Biochemist: How does an antibody grip a helical surface where an aspartate, which needs polar partners, sits among greasy side chains?

The target is a DUF982 domain-containing protein from Shinella: MHSNSFQPEELTAVKAVYDDIVAQDWFDQTEEARLSFARYLIDTYSISAITSERFRKIVECSARTHYSRKR

The starting antibody Fv is: VH: QVQLVQSGGGVVQPRRSLRLSCAASGFTLSDNHMHWVRQAPGKGLEWVAVIYPYSGEIYYADSVKGRFTVSRDNSKNTLYLQMNSLRAEDTSVYYCARVNGYYRGSGGRRRITYTWGQGTLVTVSS VL: QPVLTQPPSASGSPGQRVTISCSGSSSDIEDTAVNWYQQLPGTAPKLLIYSNNNRASGVPDRFSGSKSGTSASLAISGLQSEDEAVYYCAALFIHPTHMIVFGGGTKLTVL

Structural biologist: The structures and outcomes are all computed, with no assay behind them. Binder residues carry H: or L: for heavy or light chain, target residues have no prefix, and numbering is sequential along each chain.

Biochemist: In CDR-H2, H:Tyr52 rests on Asp43, and H:Tyr54 on Met1, Arg39 and Ile42. Is H:Y52V + H:Y54L an improvement?

Structural biologist: No, it's a predicted step backward. No reliable pose emerges, and neither mutation can be blamed alone.

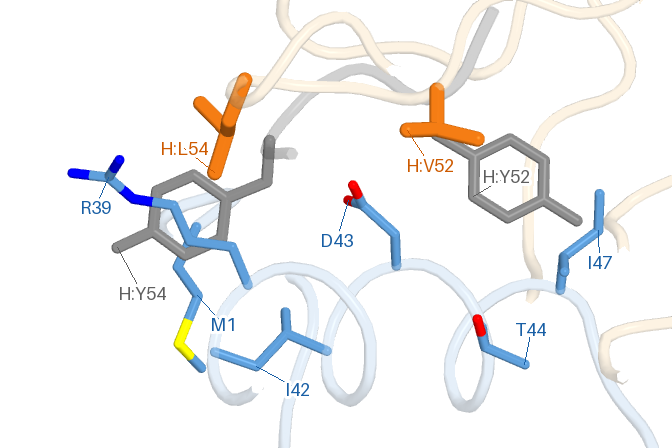
H:Y52V + H:Y54L on the earlier pose near Arg39 and Asp43, with old side chains gray, new ones orange and target residues blue. Dashes in these pictures mark polar contacts in a single prediction; the text follows the consensus of the predictions, so the two can differ.

Biochemist: H:Arg110 in CDR-H3 hydrogen-bonds to the backbone of Ser46 and Ser48. How do you rate H:R110Y?

Structural biologist: Neutral, most likely. The tyrosine meets Ala49 and the binder shifts, so new bonds to Ser46 from H:His33 and H:Gly101 may offset the losses.

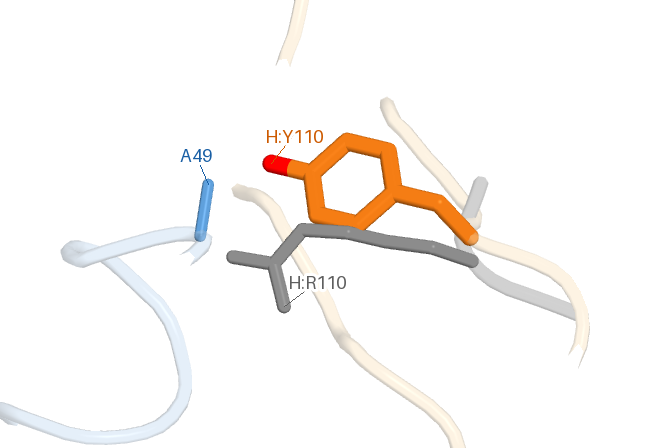
H:R110Y beside Ala49, in the new pose.

Biochemist: H:Tyr59 grazes Tyr40, while L:Pro96 in CDR-L3 has no steady partner. True or false: H:Y59E + L:P96E binds less tightly.

Structural biologist: True, as predicted. Its placement is uncertain, though extra negative charge may be unwelcome around Asp43.

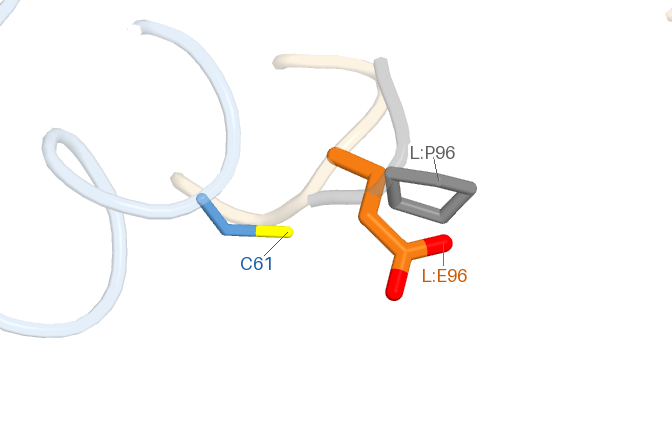
L:P96E with Cys61.

Biochemist: Besides its ring contacts, H:Tyr54 bonds to Asp43 through its backbone. What does H:Y54G do to affinity?

Structural biologist: Predicted affinity drops sharply, with no dependable pose. Glycine may make the loop too flexible to hold that bond.

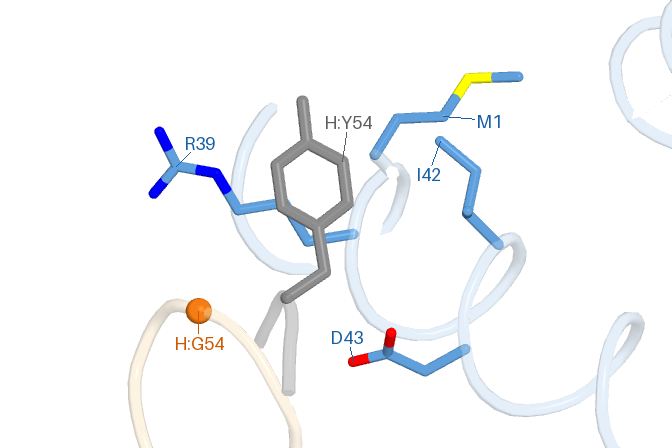
H:Y54G on the earlier pose, near Arg39, Ile42 and Asp43.

Biochemist: Would binding be better or worse after H:Y52F, which removes the hydroxyl from the ring against Asp43?

Structural biologist: Neither, it's expected to be similar. Phenylalanine touches Tyr40, Asp43 and Ile47, suggesting the hydroxyl is dispensable.

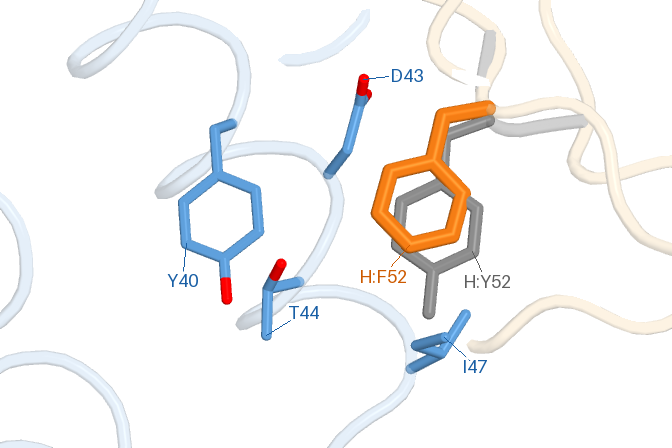
H:Y52F among Tyr40, Asp43 and Ile47.

Biochemist: The backbone of H:Asp31 in CDR-H1 bonds to His2. H:Ser55 touches Arg39 and bonds to Asp43 through both backbone and hydroxyl. Is H:D31W + H:S55T an improvement?

Structural biologist: No, it's a large predicted setback, without a clear pose. Threonine's extra methyl might crowd Asp43, or the bulky tryptophan might be responsible.

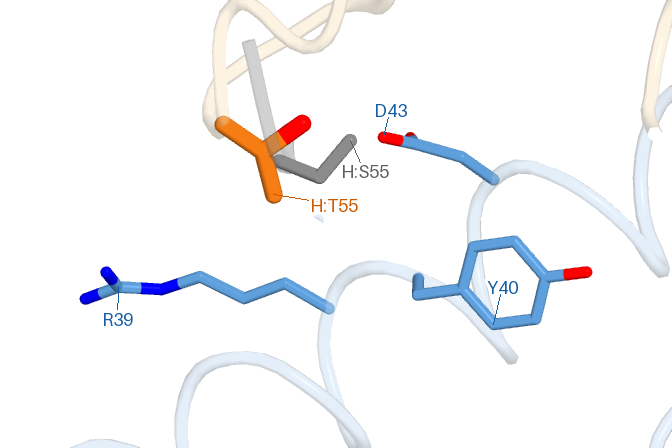
H:S55T on the earlier pose, by Arg39, Tyr40 and Asp43.

Biochemist: H:Asp31 and H:Gly105 make backbone bonds to His2 and Gln7, respectively. Rate H:D31G + H:G105R.

Structural biologist: Most likely neutral. Neither position keeps a steady contact, so these bonds to the target's N-terminal loop probably contribute little.

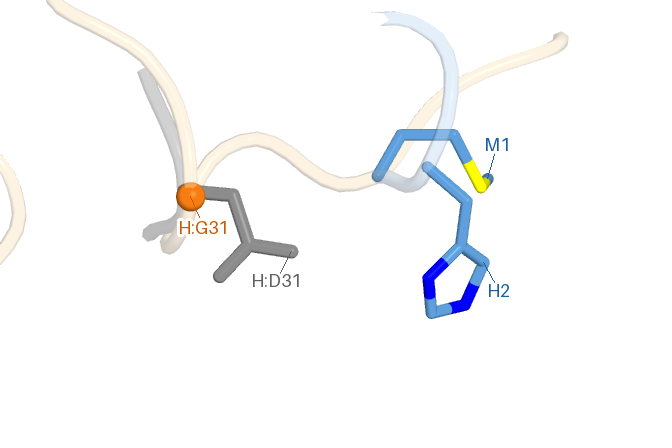
H:D31G near Met1 and His2.

Biochemist: H:Y54L + H:S55Y replaces two residues that touch Arg39 and bond to Asp43. True or false: this design binds less tightly.

Structural biologist: True, far less tightly in the prediction. No trustworthy pose results, but tyrosine plausibly cannot fit where serine does.

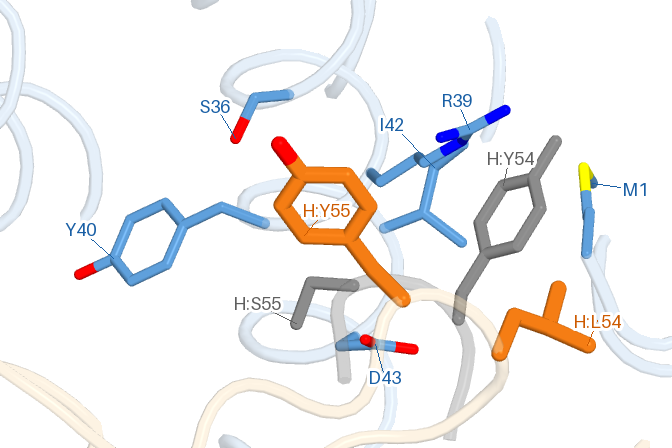
H:Y54L + H:S55Y on the earlier pose, facing Arg39, Tyr40 and Asp43.

Biochemist: H:Ser55 holds Asp43, and L:His95 leans on Cys61. Evaluate H:S55N + L:H95W.

Structural biologist: Computed affinity falls steeply, and the pose is unresolved. Asparagine may miss serine's hydrogen-bond geometry, although the tryptophan could also hurt.

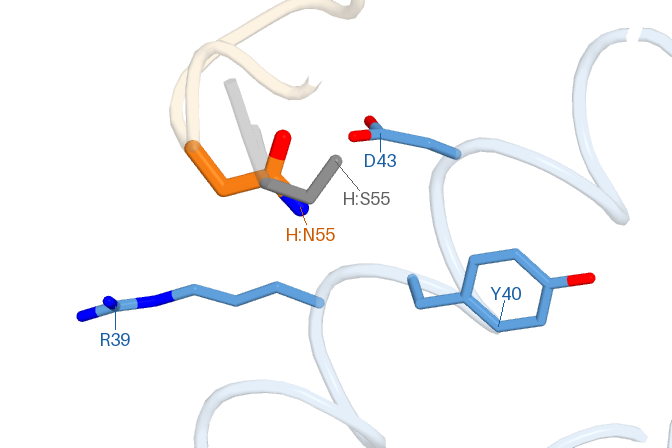
H:S55N on the earlier pose, beside Arg39 and Asp43.

Biochemist: Better or worse after H:Y54A, which removes the ring lying against Met1, Arg39 and Ile42?

Structural biologist: Neither, predicted binding is similar. Alanine retains the Arg39 contact and the backbone bond to Asp43. Given glycine's result, a beta carbon seems to matter more than the ring.

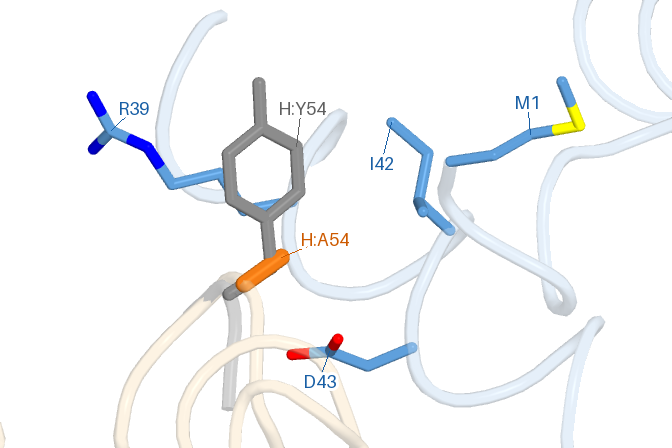
H:Y54A with Arg39, Ile42 and Asp43.

Biochemist: H:Tyr103 in CDR-H3 sits against Glu10. Does H:Y103N improve on the current lead?

Structural biologist: No, it's predicted to be on par, so the starting design stays. Asparagine finds no lasting partner, while H:Tyr102 picks up Phe6, perhaps compensating.

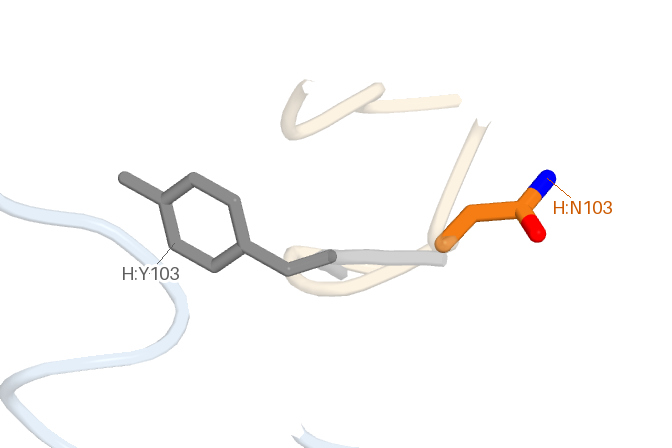
H:Y103N in the new pose, with no target residue close enough to draw.

Biochemist: H:Tyr52 contacts Asp43, and L:Ile94 in CDR-L3 contacts Thr44, Ile50 and Ile58. Rate H:Y52L + L:I94L.

Structural biologist: Strongly beneficial, most likely, and this becomes the current lead. H:Leu52 stays on Asp43, while L:Leu94 lies against Thr44 and Ile47. Hydrogen bonds rearrange: H:His33 gains Ser46, H:Tyr103 gains Glu9, H:Arg110 trades Ser46 for Ser5, and L:His98 loses its bond to Tyr40. The leucines may seat the helix better, but neither earns the credit alone.

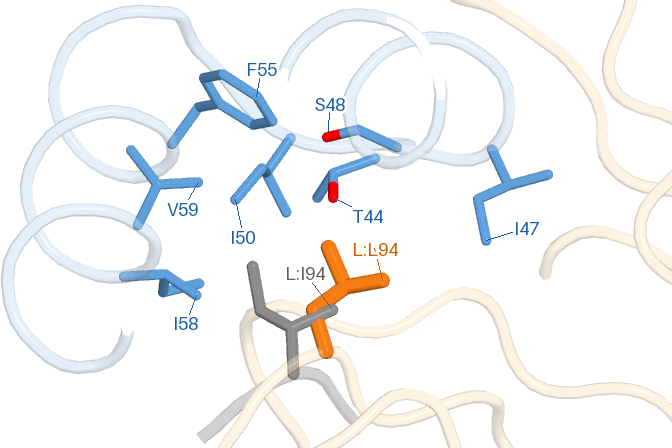
L:I94L among Thr44, Ile47, Ile50 and Ile58.

Biochemist: In that lead, H:Glu57 brushes Ser36, and L:Thr32 in CDR-L1 skims Ile50. True or false: H:E57I + L:T32L binds less tightly.

Structural biologist: False; modelled binding is roughly equal, so the pair isn't kept. H:Ile57 reaches Tyr40, and L:Leu32 still only skims Ile50. A new salt bridge from H:Arg104 to Glu10 may balance lost bonds to Ser46 and Glu9.

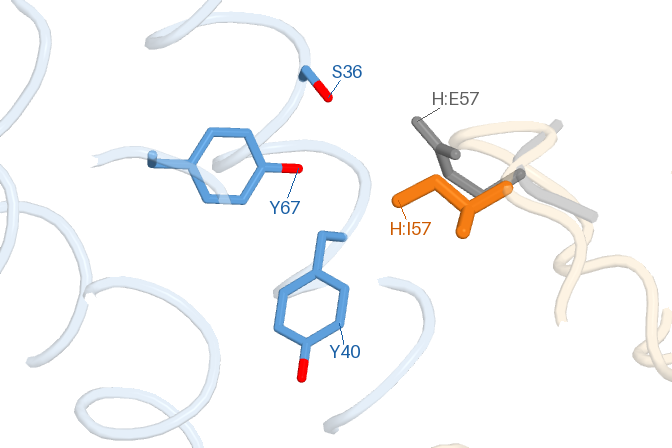
H:E57I near Ser36, Tyr40 and Tyr67.

Biochemist: H:Leu52 rests on Asp43. Evaluate H:L52A.

Structural biologist: Predicted affinity decreases greatly. Alanine still touches Asp43, but the binder moves and H:His33 loses its bonds to Ser46 and the Asp43 backbone. Leucine's bulk probably braces that arrangement.

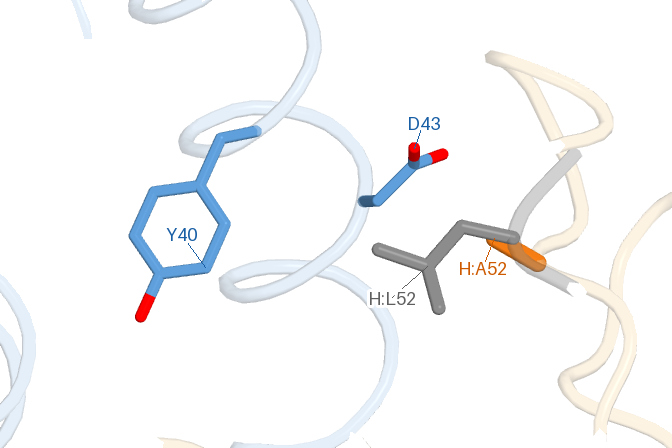
H:L52A beside Tyr40 and Asp43.

Biochemist: H:Arg110 now forms a salt bridge with Glu10, bonds to Ser5 and touches Phe6 and Ser46. L:Leu92 contacts Ile47. Better or worse after H:R110A + L:L92I?

Structural biologist: Worse, the prediction suggests. The pose shifts, alanine has no steady contact, and isoleucine hardly reaches Ile47. Either the lost charge pairing or the looser packing could explain it.

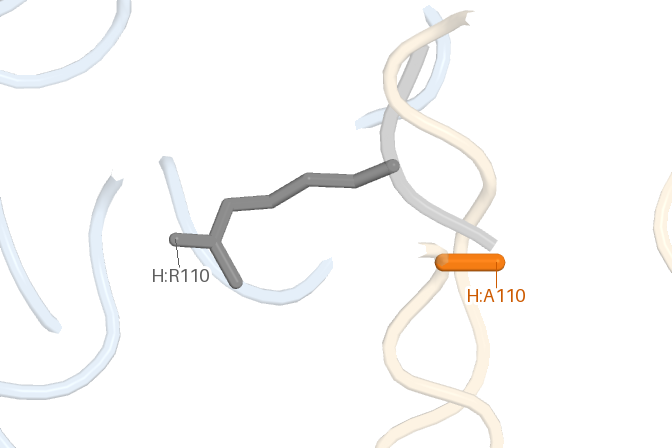
H:R110A in the new pose, with no target residue close enough to draw.

Biochemist: H:Tyr54 and H:Ser55 still touch Arg39 and bond to Asp43. Is H:Y54G + H:S55G an improvement?

Structural biologist: No, it's a big predicted step backward, with no settled pose. The serine hydroxyl is gone, and adjacent glycines probably slacken the loop.

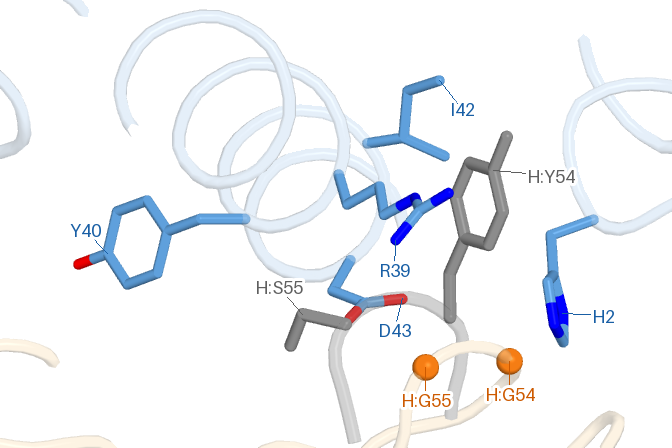
H:Y54G + H:S55G on the earlier pose, near Arg39, Ile42 and Asp43.

Biochemist: Rate H:E57I alone, replacing the CDR-H2 glutamate that just brushes Ser36.

Structural biologist: Beneficial, most likely, and it's carried forward. Isoleucine settles against Tyr40, although H:His33 loses its Ser46 bond. A nonpolar side chain probably suits that ring better than a carboxylate. L:T32L apparently cancels this gain in the paired design, for reasons the contacts leave unclear.

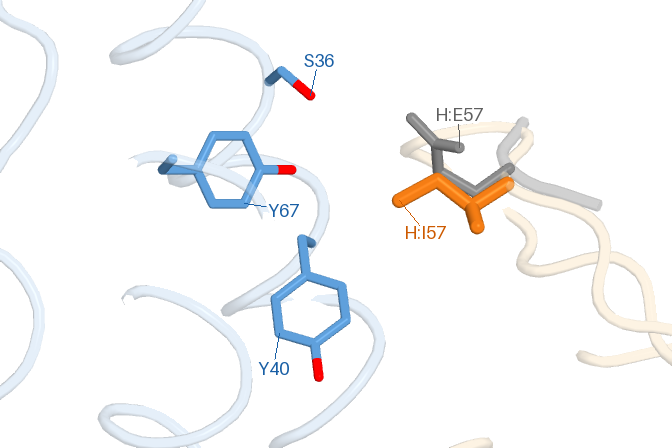
H:E57I with Ser36, Tyr40 and Tyr67.

Biochemist: Which design is best overall?

Structural biologist: The one carrying H:Y52L + H:E57I + L:I94L, predicted to bind far better than the start: VH: QVQLVQSGGGVVQPRRSLRLSCAASGFTLSDNHMHWVRQAPGKGLEWVAVILPYSGIIYYADSVKGRFTVSRDNSKNTLYLQMNSLRAEDTSVYYCARVNGYYRGSGGRRRITYTWGQGTLVTVSS VL: QPVLTQPPSASGSPGQRVTISCSGSSSDIEDTAVNWYQQLPGTAPKLLIYSNNNRASGVPDRFSGSKSGTSASLAISGLQSEDEAVYYCAALFLHPTHMIVFGGGTKLTVL

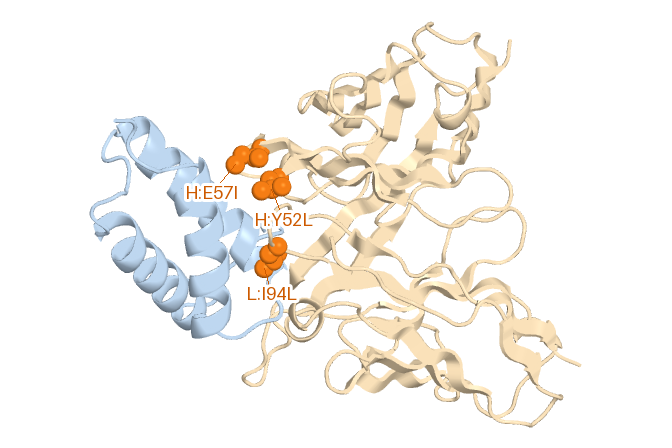
The final complex, with the target pale blue, the binder pale orange and the mutated side chains as orange spheres.

Biochemist: So what does this target want from a binder?

Structural biologist: The predictions favor a polar grip on Asp43 surrounded by nonpolar packing. The grip comes from H:His33, a small hydroxyl-bearing serine at H:55, and the backbone at H:54, where tyrosine or alanine serves. Around it, they favor leucines at H:52 and L:94, introduced together, against Asp43, Thr44 and Ile47, and isoleucine at H:57 against Tyr40. They also favor keeping H:Arg110 paired with Glu10 and L:Leu92 on Ile47, while H:31, H:103 and H:105 tolerate some change.

They disfavor glycine at H:54, shrinking H:52 to alanine, and glutamates at H:59 and L:96 together. Every design that replaces H:Ser55 is predicted to be far worse, although each also carries a second mutation.